# Varying a nanobody against a DUF305 protein

An aspartate stands out on a helix near the target's C-terminus, offering a negative charge beside a patch of alanine, leucine and valine. The target is a DUF305 domain-containing protein from Sphingomonas lenta, and the binder is a nanobody. All structures and binding changes here are computed predictions, not experimental observations.

Target sequence: MTRQQLVRARSVHPHRRLQMFGMSDQFSSVEKKMHHEMMEAKGDTTAETWIKKMIAHHQGAIDMSRVLLDNSDHGPTRAMAQKTIDEQQKDINELADMLVQHQAELRS

Starting nanobody: EVQLVESGGGLVQAGGSLRLFCAASGFDIEDNIVAWLRQAPGKRREWVALIHVNGSEKYADSVKDRFTISRDNAKNTVSLQMNSLKPEDTAIYFCARIDSSLNILWGQGTQVTVSS

Predicted starting complex, target first:
């Protein structure tokens, strides 16, 4: 197997799949998971439901950013994706704090 | 069966220390967000300390630098080390966890009383 055959095989497989199905195919499973989790996110109150849906939404943004980091060497986009992960994780933690406090209030 | 059981509560003099434990059964504590909350007589239940799945910790301002939350995955427990205790720390302390489906499970609570 020549050096050129190895390079073509690696380049063709991931790039052809992207070109055949477009950019959304690399993100499709993450998007479906996020949509499902947001639809299933339900609480006993409107506020609890909103918190749960926003956690699912933010987790989806993190997951999409991981797909970018795993599949691209484009420096500026990679920097933004890592920043997105960090910021969304912080917001998820704050939303989880709110969920705990809201549930505590309901049991008071 | 899935449950949380708090222990370690008791009576302590102001300035003293106490360590609370939250033992989980029926699930792995490391896959969950775990919080300590407290409820003083006639007051609303308020969160005190929280440890996220990734291990990051958060504290209410009133207990920051005095309380430390820790997780022991091998023993399947979360603990709350409470130092420099004050009479206003007197409360029933509850352990709670949020699972990956965002459902909350509560423990029964353990009484902490800080005398002056």

Numbering runs sequentially along each chain, without an antibody scheme. That aspartate is target Asp97, which starts out paired with the nanobody's CDR2. CDR3 reaches target Lys52, Ile55, Leu99, Val100 and Gln103, while framework residues cover the end of the helix. Replacements are always in the nanobody, and each variant is compared with the parent, the best design so far.

## Variant 1

Lysine 58 goes to valine and leucine 102 to alanine. Lys58, in CDR2, forms a salt bridge with target Asp97. Leu102, in CDR3, rests against target Lys52 and Ile55, its backbone hydrogen-bonding to Lys52.

Predicted binding is weaker, and no reliable pose emerges. Losing the charge pair, the leucine's bulk or both could be responsible.

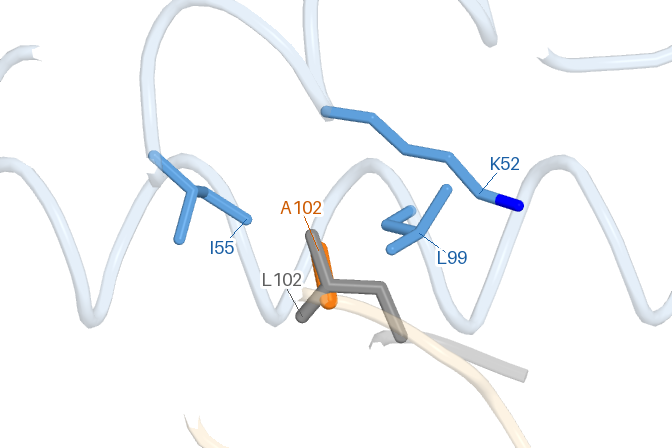
Leucine 102 to alanine near Lys52, Ile55 and Leu99, with the old side chain gray, the new one orange and target residues blue. In every panel, a dashed line is a polar contact in that particular model; the text counts only contacts that most of the models share.

## Variant 2

Isoleucine 33, a CDR1 residue grazing target Ala96, becomes threonine, and leucine 102, against target Lys52 and Ile55, becomes valine.

The pair is predicted to be harmless, and the parent stays. Thr33 has no stable contact, Val102 keeps the leucine's packing and backbone bond, and binder Ile98 picks up Ala96. A smaller hydrophobic residue can apparently serve at 102 in this combination.

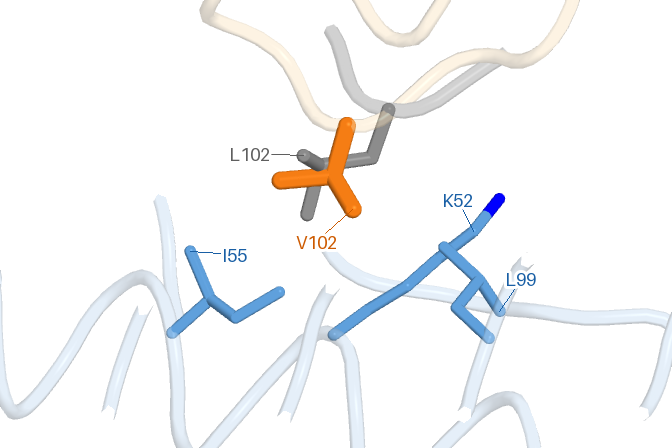
Leucine 102 to valine, with target Lys52, Ile55 and Leu99.

## Variant 3

Glutamate 30 in CDR1 changes to serine, and glycine 55 in CDR2 to aspartate. Neither engages the target consistently.

The variant ranks about level with the parent and is set aside. Both new residues also stay off the interface, probably explaining why moving a negative charge matters little.

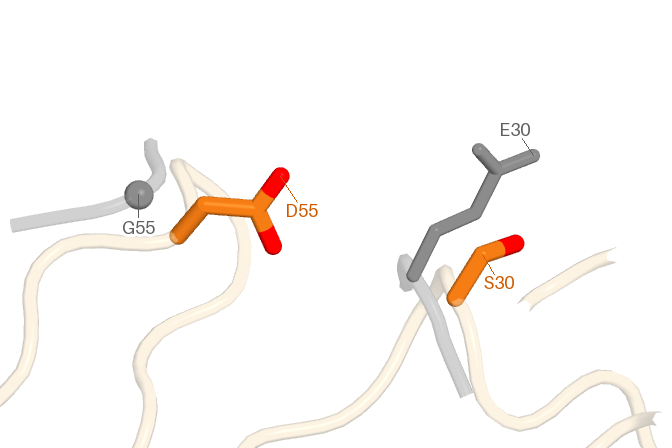
Glutamate 30 to serine and glycine 55 to aspartate, with no target residue near enough to draw.

## Variant 4

The replacements, both in CDR3, are isoleucine 98 to histidine and leucine 102 to isoleucine. Ile98 lies against target Leu99 and Val100, and Leu102 against Lys52 and Ile55.

This is a predicted loss, with no dependable pose. A polar ring may suit the hydrophobic patch poorly, though the altered branching at 102 could contribute.

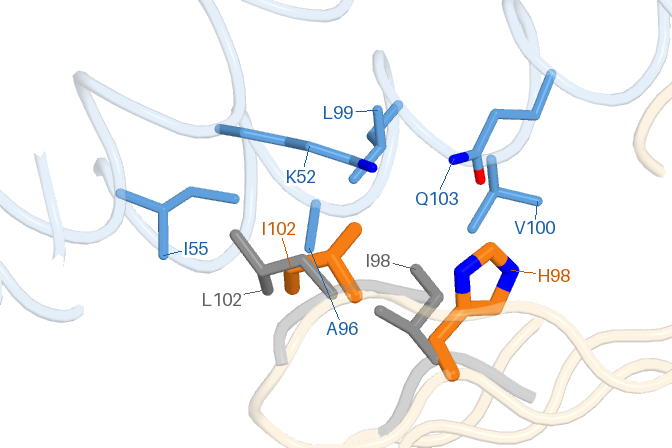
Isoleucine 98 to histidine and leucine 102 to isoleucine, with target Lys52, Ile55, Ala96, Leu99, Val100 and Gln103.

## Variant 5

Isoleucine 33 goes to glutamate and histidine 52 to methionine. Ile33 brushes target Ala96, while His52, in CDR2, touches and hydrogen-bonds to target Asn93.

The variant ranks worse and cannot be placed with confidence. Methionine lacks histidine's hydrogen-bonding groups, and glutamate may bring unwelcome negative charge toward target Asp97.

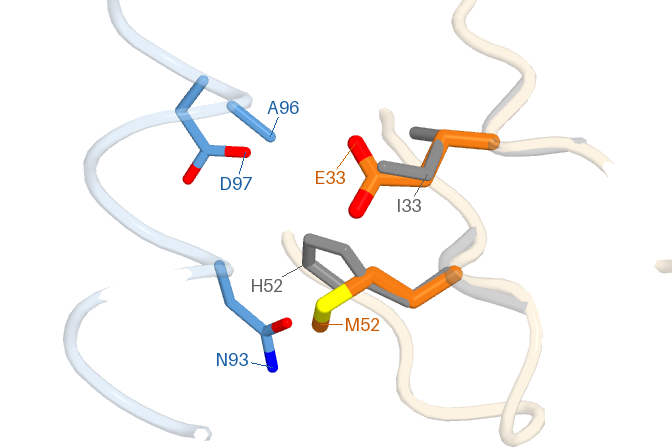
Histidine 52 to methionine and isoleucine 33 to glutamate, overlaid on the parent's pose, with target Asn93, Ala96 and Asp97.

## Variant 6

Leucine 102 becomes glutamate and isoleucine 104 becomes aspartate. These CDR3 residues contact target Lys52 and Ile55, and target Gln103, respectively.

The combination is expected to reduce affinity, and its pose is uncertain. Glutamate could in principle pair with Lys52, but burying carboxylates where hydrocarbon used to pack is probably too costly.

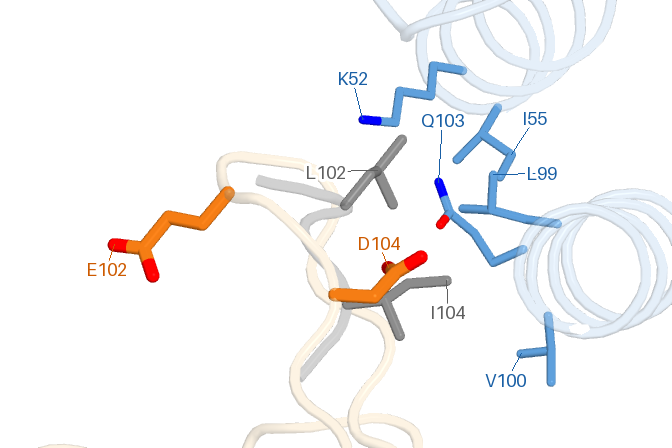
Leucine 102 to glutamate and isoleucine 104 to aspartate, overlaid on the parent's pose, with target Lys52, Ile55, Leu99, Val100 and Gln103.

## Variant 7

Serine 56, at the edge of target Asn93 in CDR2, changes to glutamate. Isoleucine 98, on target Leu99 and Val100, changes to tyrosine.

The pair is predicted to be harmful, leaving no trustworthy pose. Tyrosine may crowd the helix, or the added acid may be repelled by target Asp97.

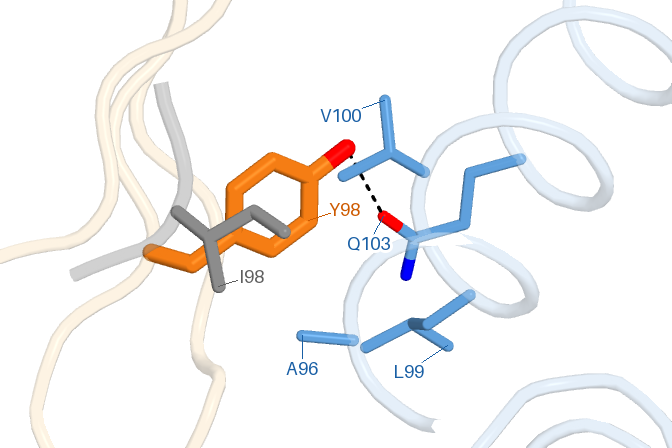
Isoleucine 98 to tyrosine, with target Ala96, Leu99, Val100 and Gln103.

## Variant 8

Lysine 58 goes to asparagine and isoleucine 98 to proline, altering the partners of target Asp97 and of target Leu99 and Val100.

Predicted binding weakens, and the arrangement is unresolved. Asparagine is shorter than lysine and uncharged, while proline could distort CDR3; either might explain it.

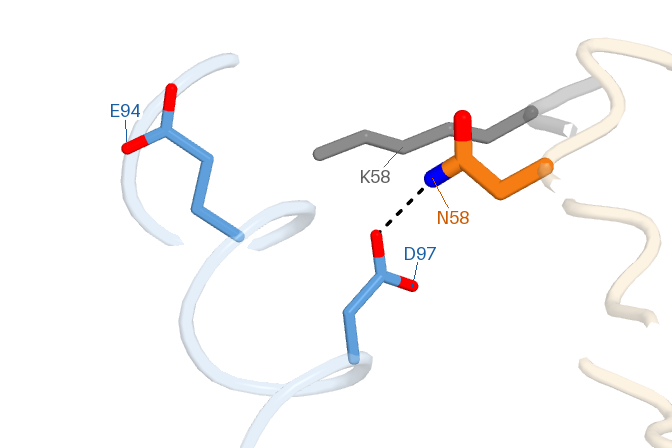
Lysine 58 to asparagine, with target Glu94 and Asp97.

## Variant 9

Histidine 52 becomes tyrosine and isoleucine 104 becomes phenylalanine. His52 hydrogen-bonds to target Asn93, and Ile104 contacts target Gln103.

The result is a large predicted gain, and this variant becomes the parent. Tyr52 still leans on Asn93 but now hydrogen-bonds to target Asp97. Phe104 spreads across target Leu99, Val100 and Gln103, and framework Trp47 gains contact with Val100. Tyrosine's longer reach and phenylalanine's broad nonpolar face both plausibly help, though their shares cannot be separated.

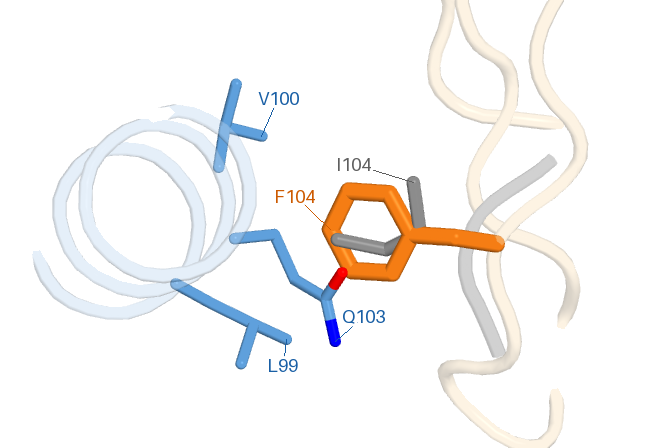
Isoleucine 104 to phenylalanine, with target Leu99, Val100 and Gln103.

## Variant 10

Lysine 58, salt-bridged to target Asp97, goes to threonine. Phenylalanine 104, covering target Leu99, Val100 and Gln103, goes to valine.

The variant ranks far worse and has no convincing pose. Both side chains shrink, probably leaving Asp97 out of reach and the hydrophobic patch poorly covered.

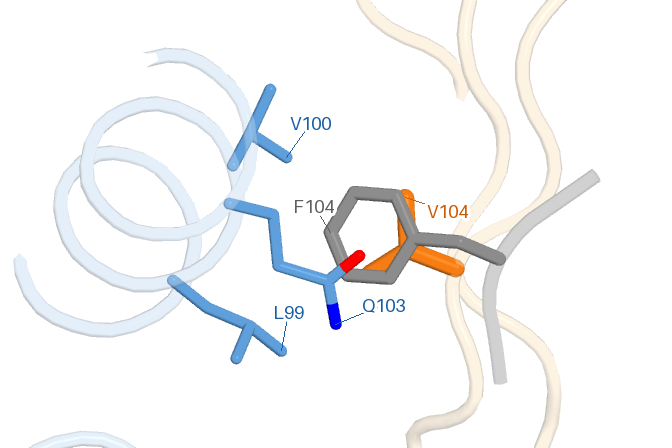
Phenylalanine 104 to valine, with target Leu99, Val100 and Gln103.

## Variant 11

Leucine 50 in CDR2 changes to phenylalanine, and isoleucine 98 to tyrosine. Both rest on target Val100 in this parent.

Predicted binding is much weaker, with no reliable placement. Two added rings may overcrowd the space around the valine. Tyr98 also appears in variant 7, but never alone.

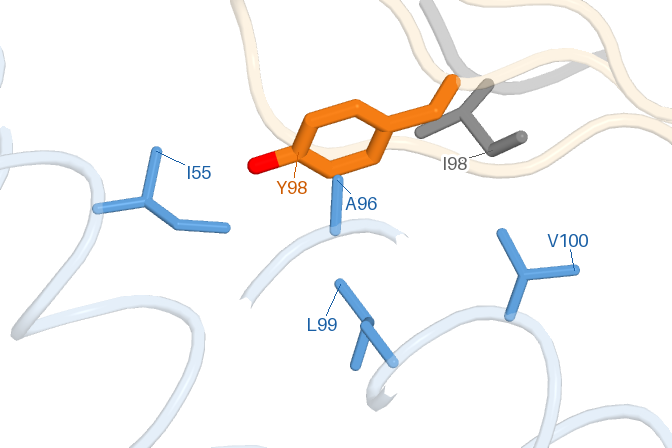
Isoleucine 98 to tyrosine, with target Ile55, Ala96, Leu99 and Val100.

## Variant 12

Lysine 58 becomes histidine and asparagine 103 becomes arginine. Lys58 pairs with target Asp97, while Asn103, in CDR3, only skims target Lys52.

The pair is predicted to be helpful, and both are carried forward. His58 hydrogen-bonds to Asp97, and Arg103 has no lasting target contact. The salt bridge thus seems dispensable when a suitably shaped donor takes its place, although an indirect effect of arginine remains possible.

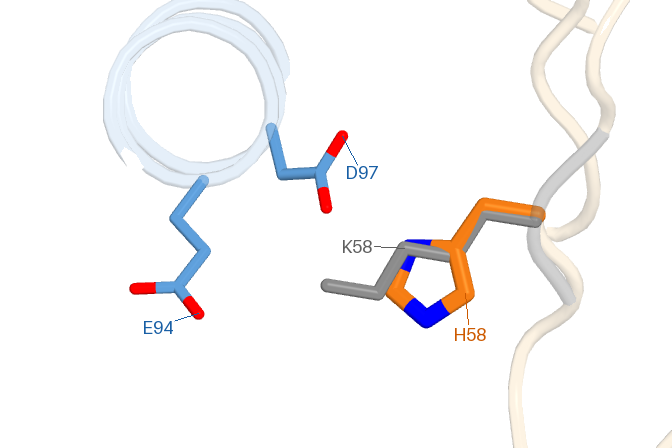
Lysine 58 to histidine, with target Glu94 and Asp97.

## Variant 13

In CDR1, isoleucine 33 goes to threonine and valine 34 to isoleucine. Ile33 lightly touches target Ala96; Val34 has no steady partner on the target.

A large predicted loss follows. Neither new residue engages the target, and binder Leu102 gains target Leu99, so the contacts do not explain it. Thr33 is tolerated in variant 2, which casts suspicion on Ile34, but the parent and accompanying replacement differ.

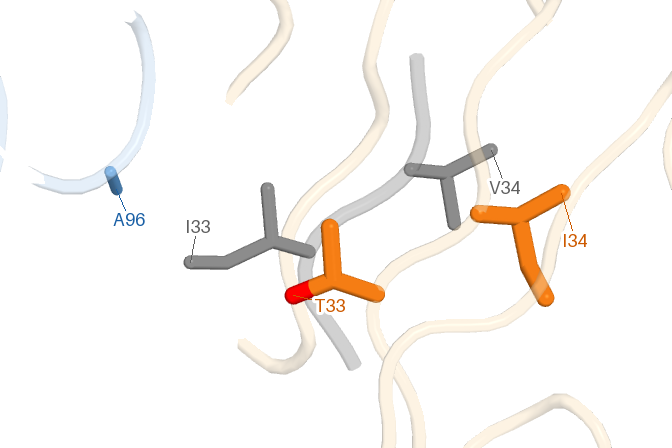
Isoleucine 33 to threonine and valine 34 to isoleucine, with target Ala96.

## Variant 14

Leucine 50 changes to serine and phenylalanine 104 to tryptophan. Both contact target Val100, and Phe104 also reaches Leu99 and Gln103.

The pair is expected to reduce affinity sharply, and no firm pose is found. Serine gives up hydrophobic packing, while tryptophan may be too large for the phenylalanine's space.

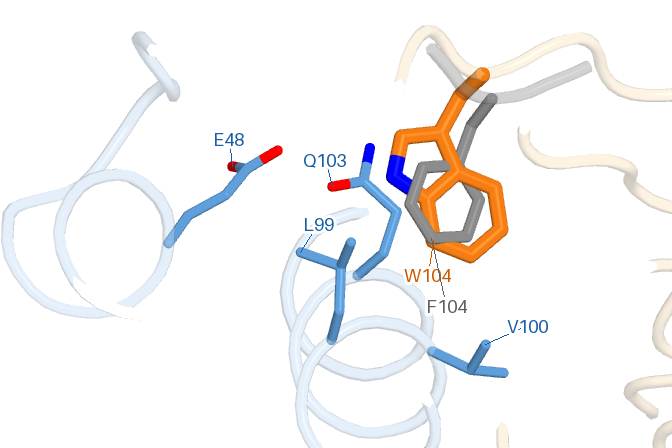
Phenylalanine 104 to tryptophan, with target Glu48, Leu99, Val100 and Gln103.

## Variant 15

In CDR3, isoleucine 98 becomes leucine and serine 100 becomes lysine. Ile98 sits on target Val100, and Ser100 has no consistent target contact.

Predicted binding is stronger, making this the new parent. Leu98 lies against target Leu99 instead, while Lys100 stays off the interface. Moving the branch point may improve the fit without adding bulk, but lysine could also act through charge or loop shape.

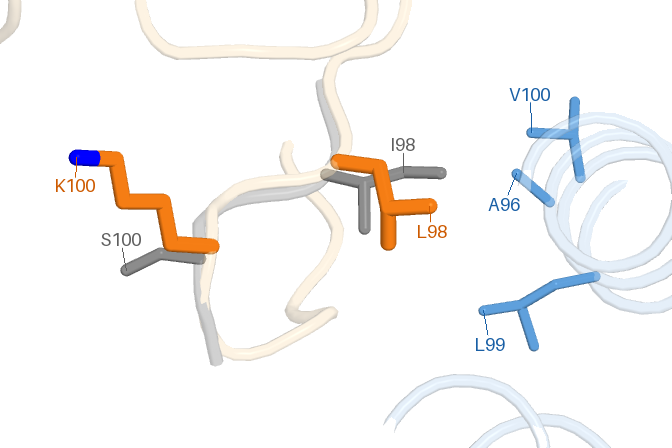
Isoleucine 98 to leucine and serine 100 to lysine, with target Ala96, Leu99 and Val100.

## Variant 16

Leucine 50, now against target Asp97 and Val100, goes to valine. Leucine 102, against target Lys52 and Ile55, goes to methionine.

The variant ranks worse. Val50 loses Val100 and scarcely reaches Asp97. Met102 keeps the leucine's contacts and adds target Leu99, while binder Ala35 and Leu37 pick up Val100. These additions may fail to offset the shorter side chain at 50.

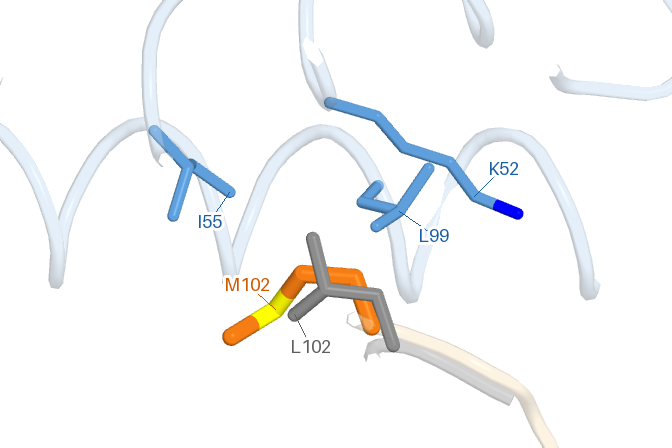
Leucine 102 to methionine, with target Lys52, Ile55 and Leu99.

## Variant 17

Leucine 50 changes to isoleucine and tyrosine 52 to tryptophan. Leu50 contacts target Asp97 and Val100; Tyr52 touches target Asn93 and hydrogen-bonds to Asp97.

This is predicted to be very harmful. Ile50 retains both contacts, and binder Leu102 gains target Leu99. Trp52 lies across target Ile92, Asn93 and Ala96 but makes no bond to Asp97. That missing bond is the likeliest cause, though isoleucine's shape may also matter.

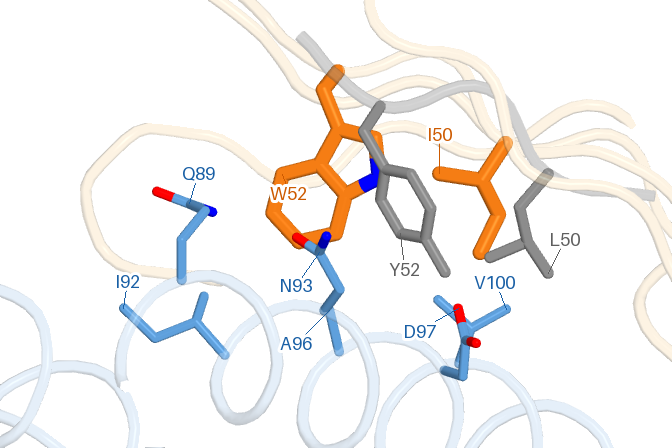
Tyrosine 52 to tryptophan and leucine 50 to isoleucine, with target Gln89, Ile92, Asn93, Ala96, Asp97 and Val100.

## Variant 18

Asparagine 32, a CDR1 residue without steady target contact, becomes isoleucine. Histidine 58, hydrogen-bonded to target Asp97, returns to lysine.

The outcome is a predicted loss, so the parent stays. Lys58 restores the salt bridge, and Ile32 grazes target Ile55, Ile92 and Ala96. Binder Ile33 gains Ala96 and Val100, and Ala35 gains Val100. However, framework Arg45 and Trp47 lose their backbone hydrogen bonds to target Gln101, and Trp47 its packing there. The nanobody seems to shift toward CDR1 at the framework's expense.

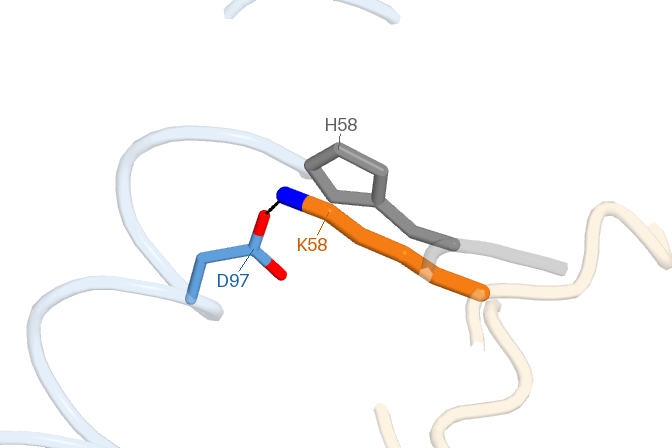
Histidine 58 to lysine, with target Asp97.

## What this target wants

The best design is variant 15, which ranks far better than the start and has a confidently predicted interface. It carries Tyr52, His58, Leu98, Lys100, Arg103 and Phe104.

Final nanobody: EVQLVESGGGLVQAGGSLRLFCAASGFDIEDNIVAWLRQAPGKRREWVALIYVNGSEHYADSVKDRFTISRDNAKNTVSLQMNSLKPEDTAIYFCARLDKSLRFLWGQGTQVTVSS

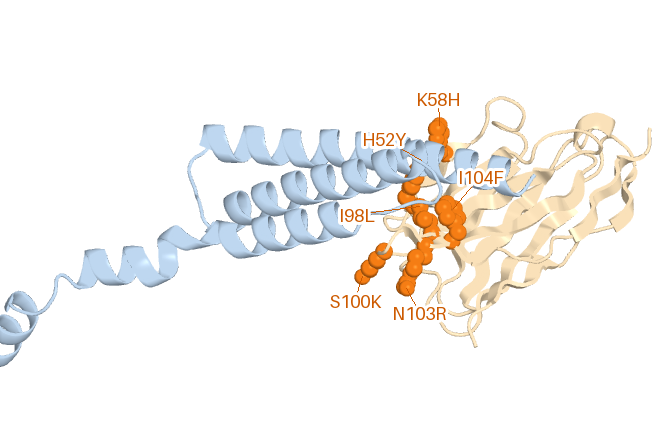
The final complex, with the target pale blue, the nanobody pale orange and side chains that differ from the start as orange spheres.

Because every variant pairs two replacements, individual preferences are inferences. The predictions favor hydrogen-bond donors that reach target Asp97: tyrosine at binder position 52 and histidine at 58. They also favor closely fitted hydrophobic cover, with Phe104 over target Leu99, Val100 and Gln103, Leu98 on Leu99, and Leu50 on Asp97 and Val100. Position 102 suits leucine, or possibly valine, against target Lys52 and Ile55, with its backbone bond intact. Binder Lys100 and Arg103 accompany gains but have no clear interface role.

The framework contacts appear worth preserving. Binder Arg45 and Trp47 make backbone hydrogen bonds with target Gln101, and Arg45 with Ser108, despite lying near the like-charged Arg107. Binder Leu37 meets target Ala104, and Trp106 covers Gln103, Ala104 and Arg107.

The predictions disfavor variants with acids at binder 102 and 104, short side chains at 58, rings at 98, tryptophan at 52 or 104, or any of the substitutes tried for Leu50. Extra packing appears to be a poor trade when it costs a hydrogen bond to target Asp97 or Gln101.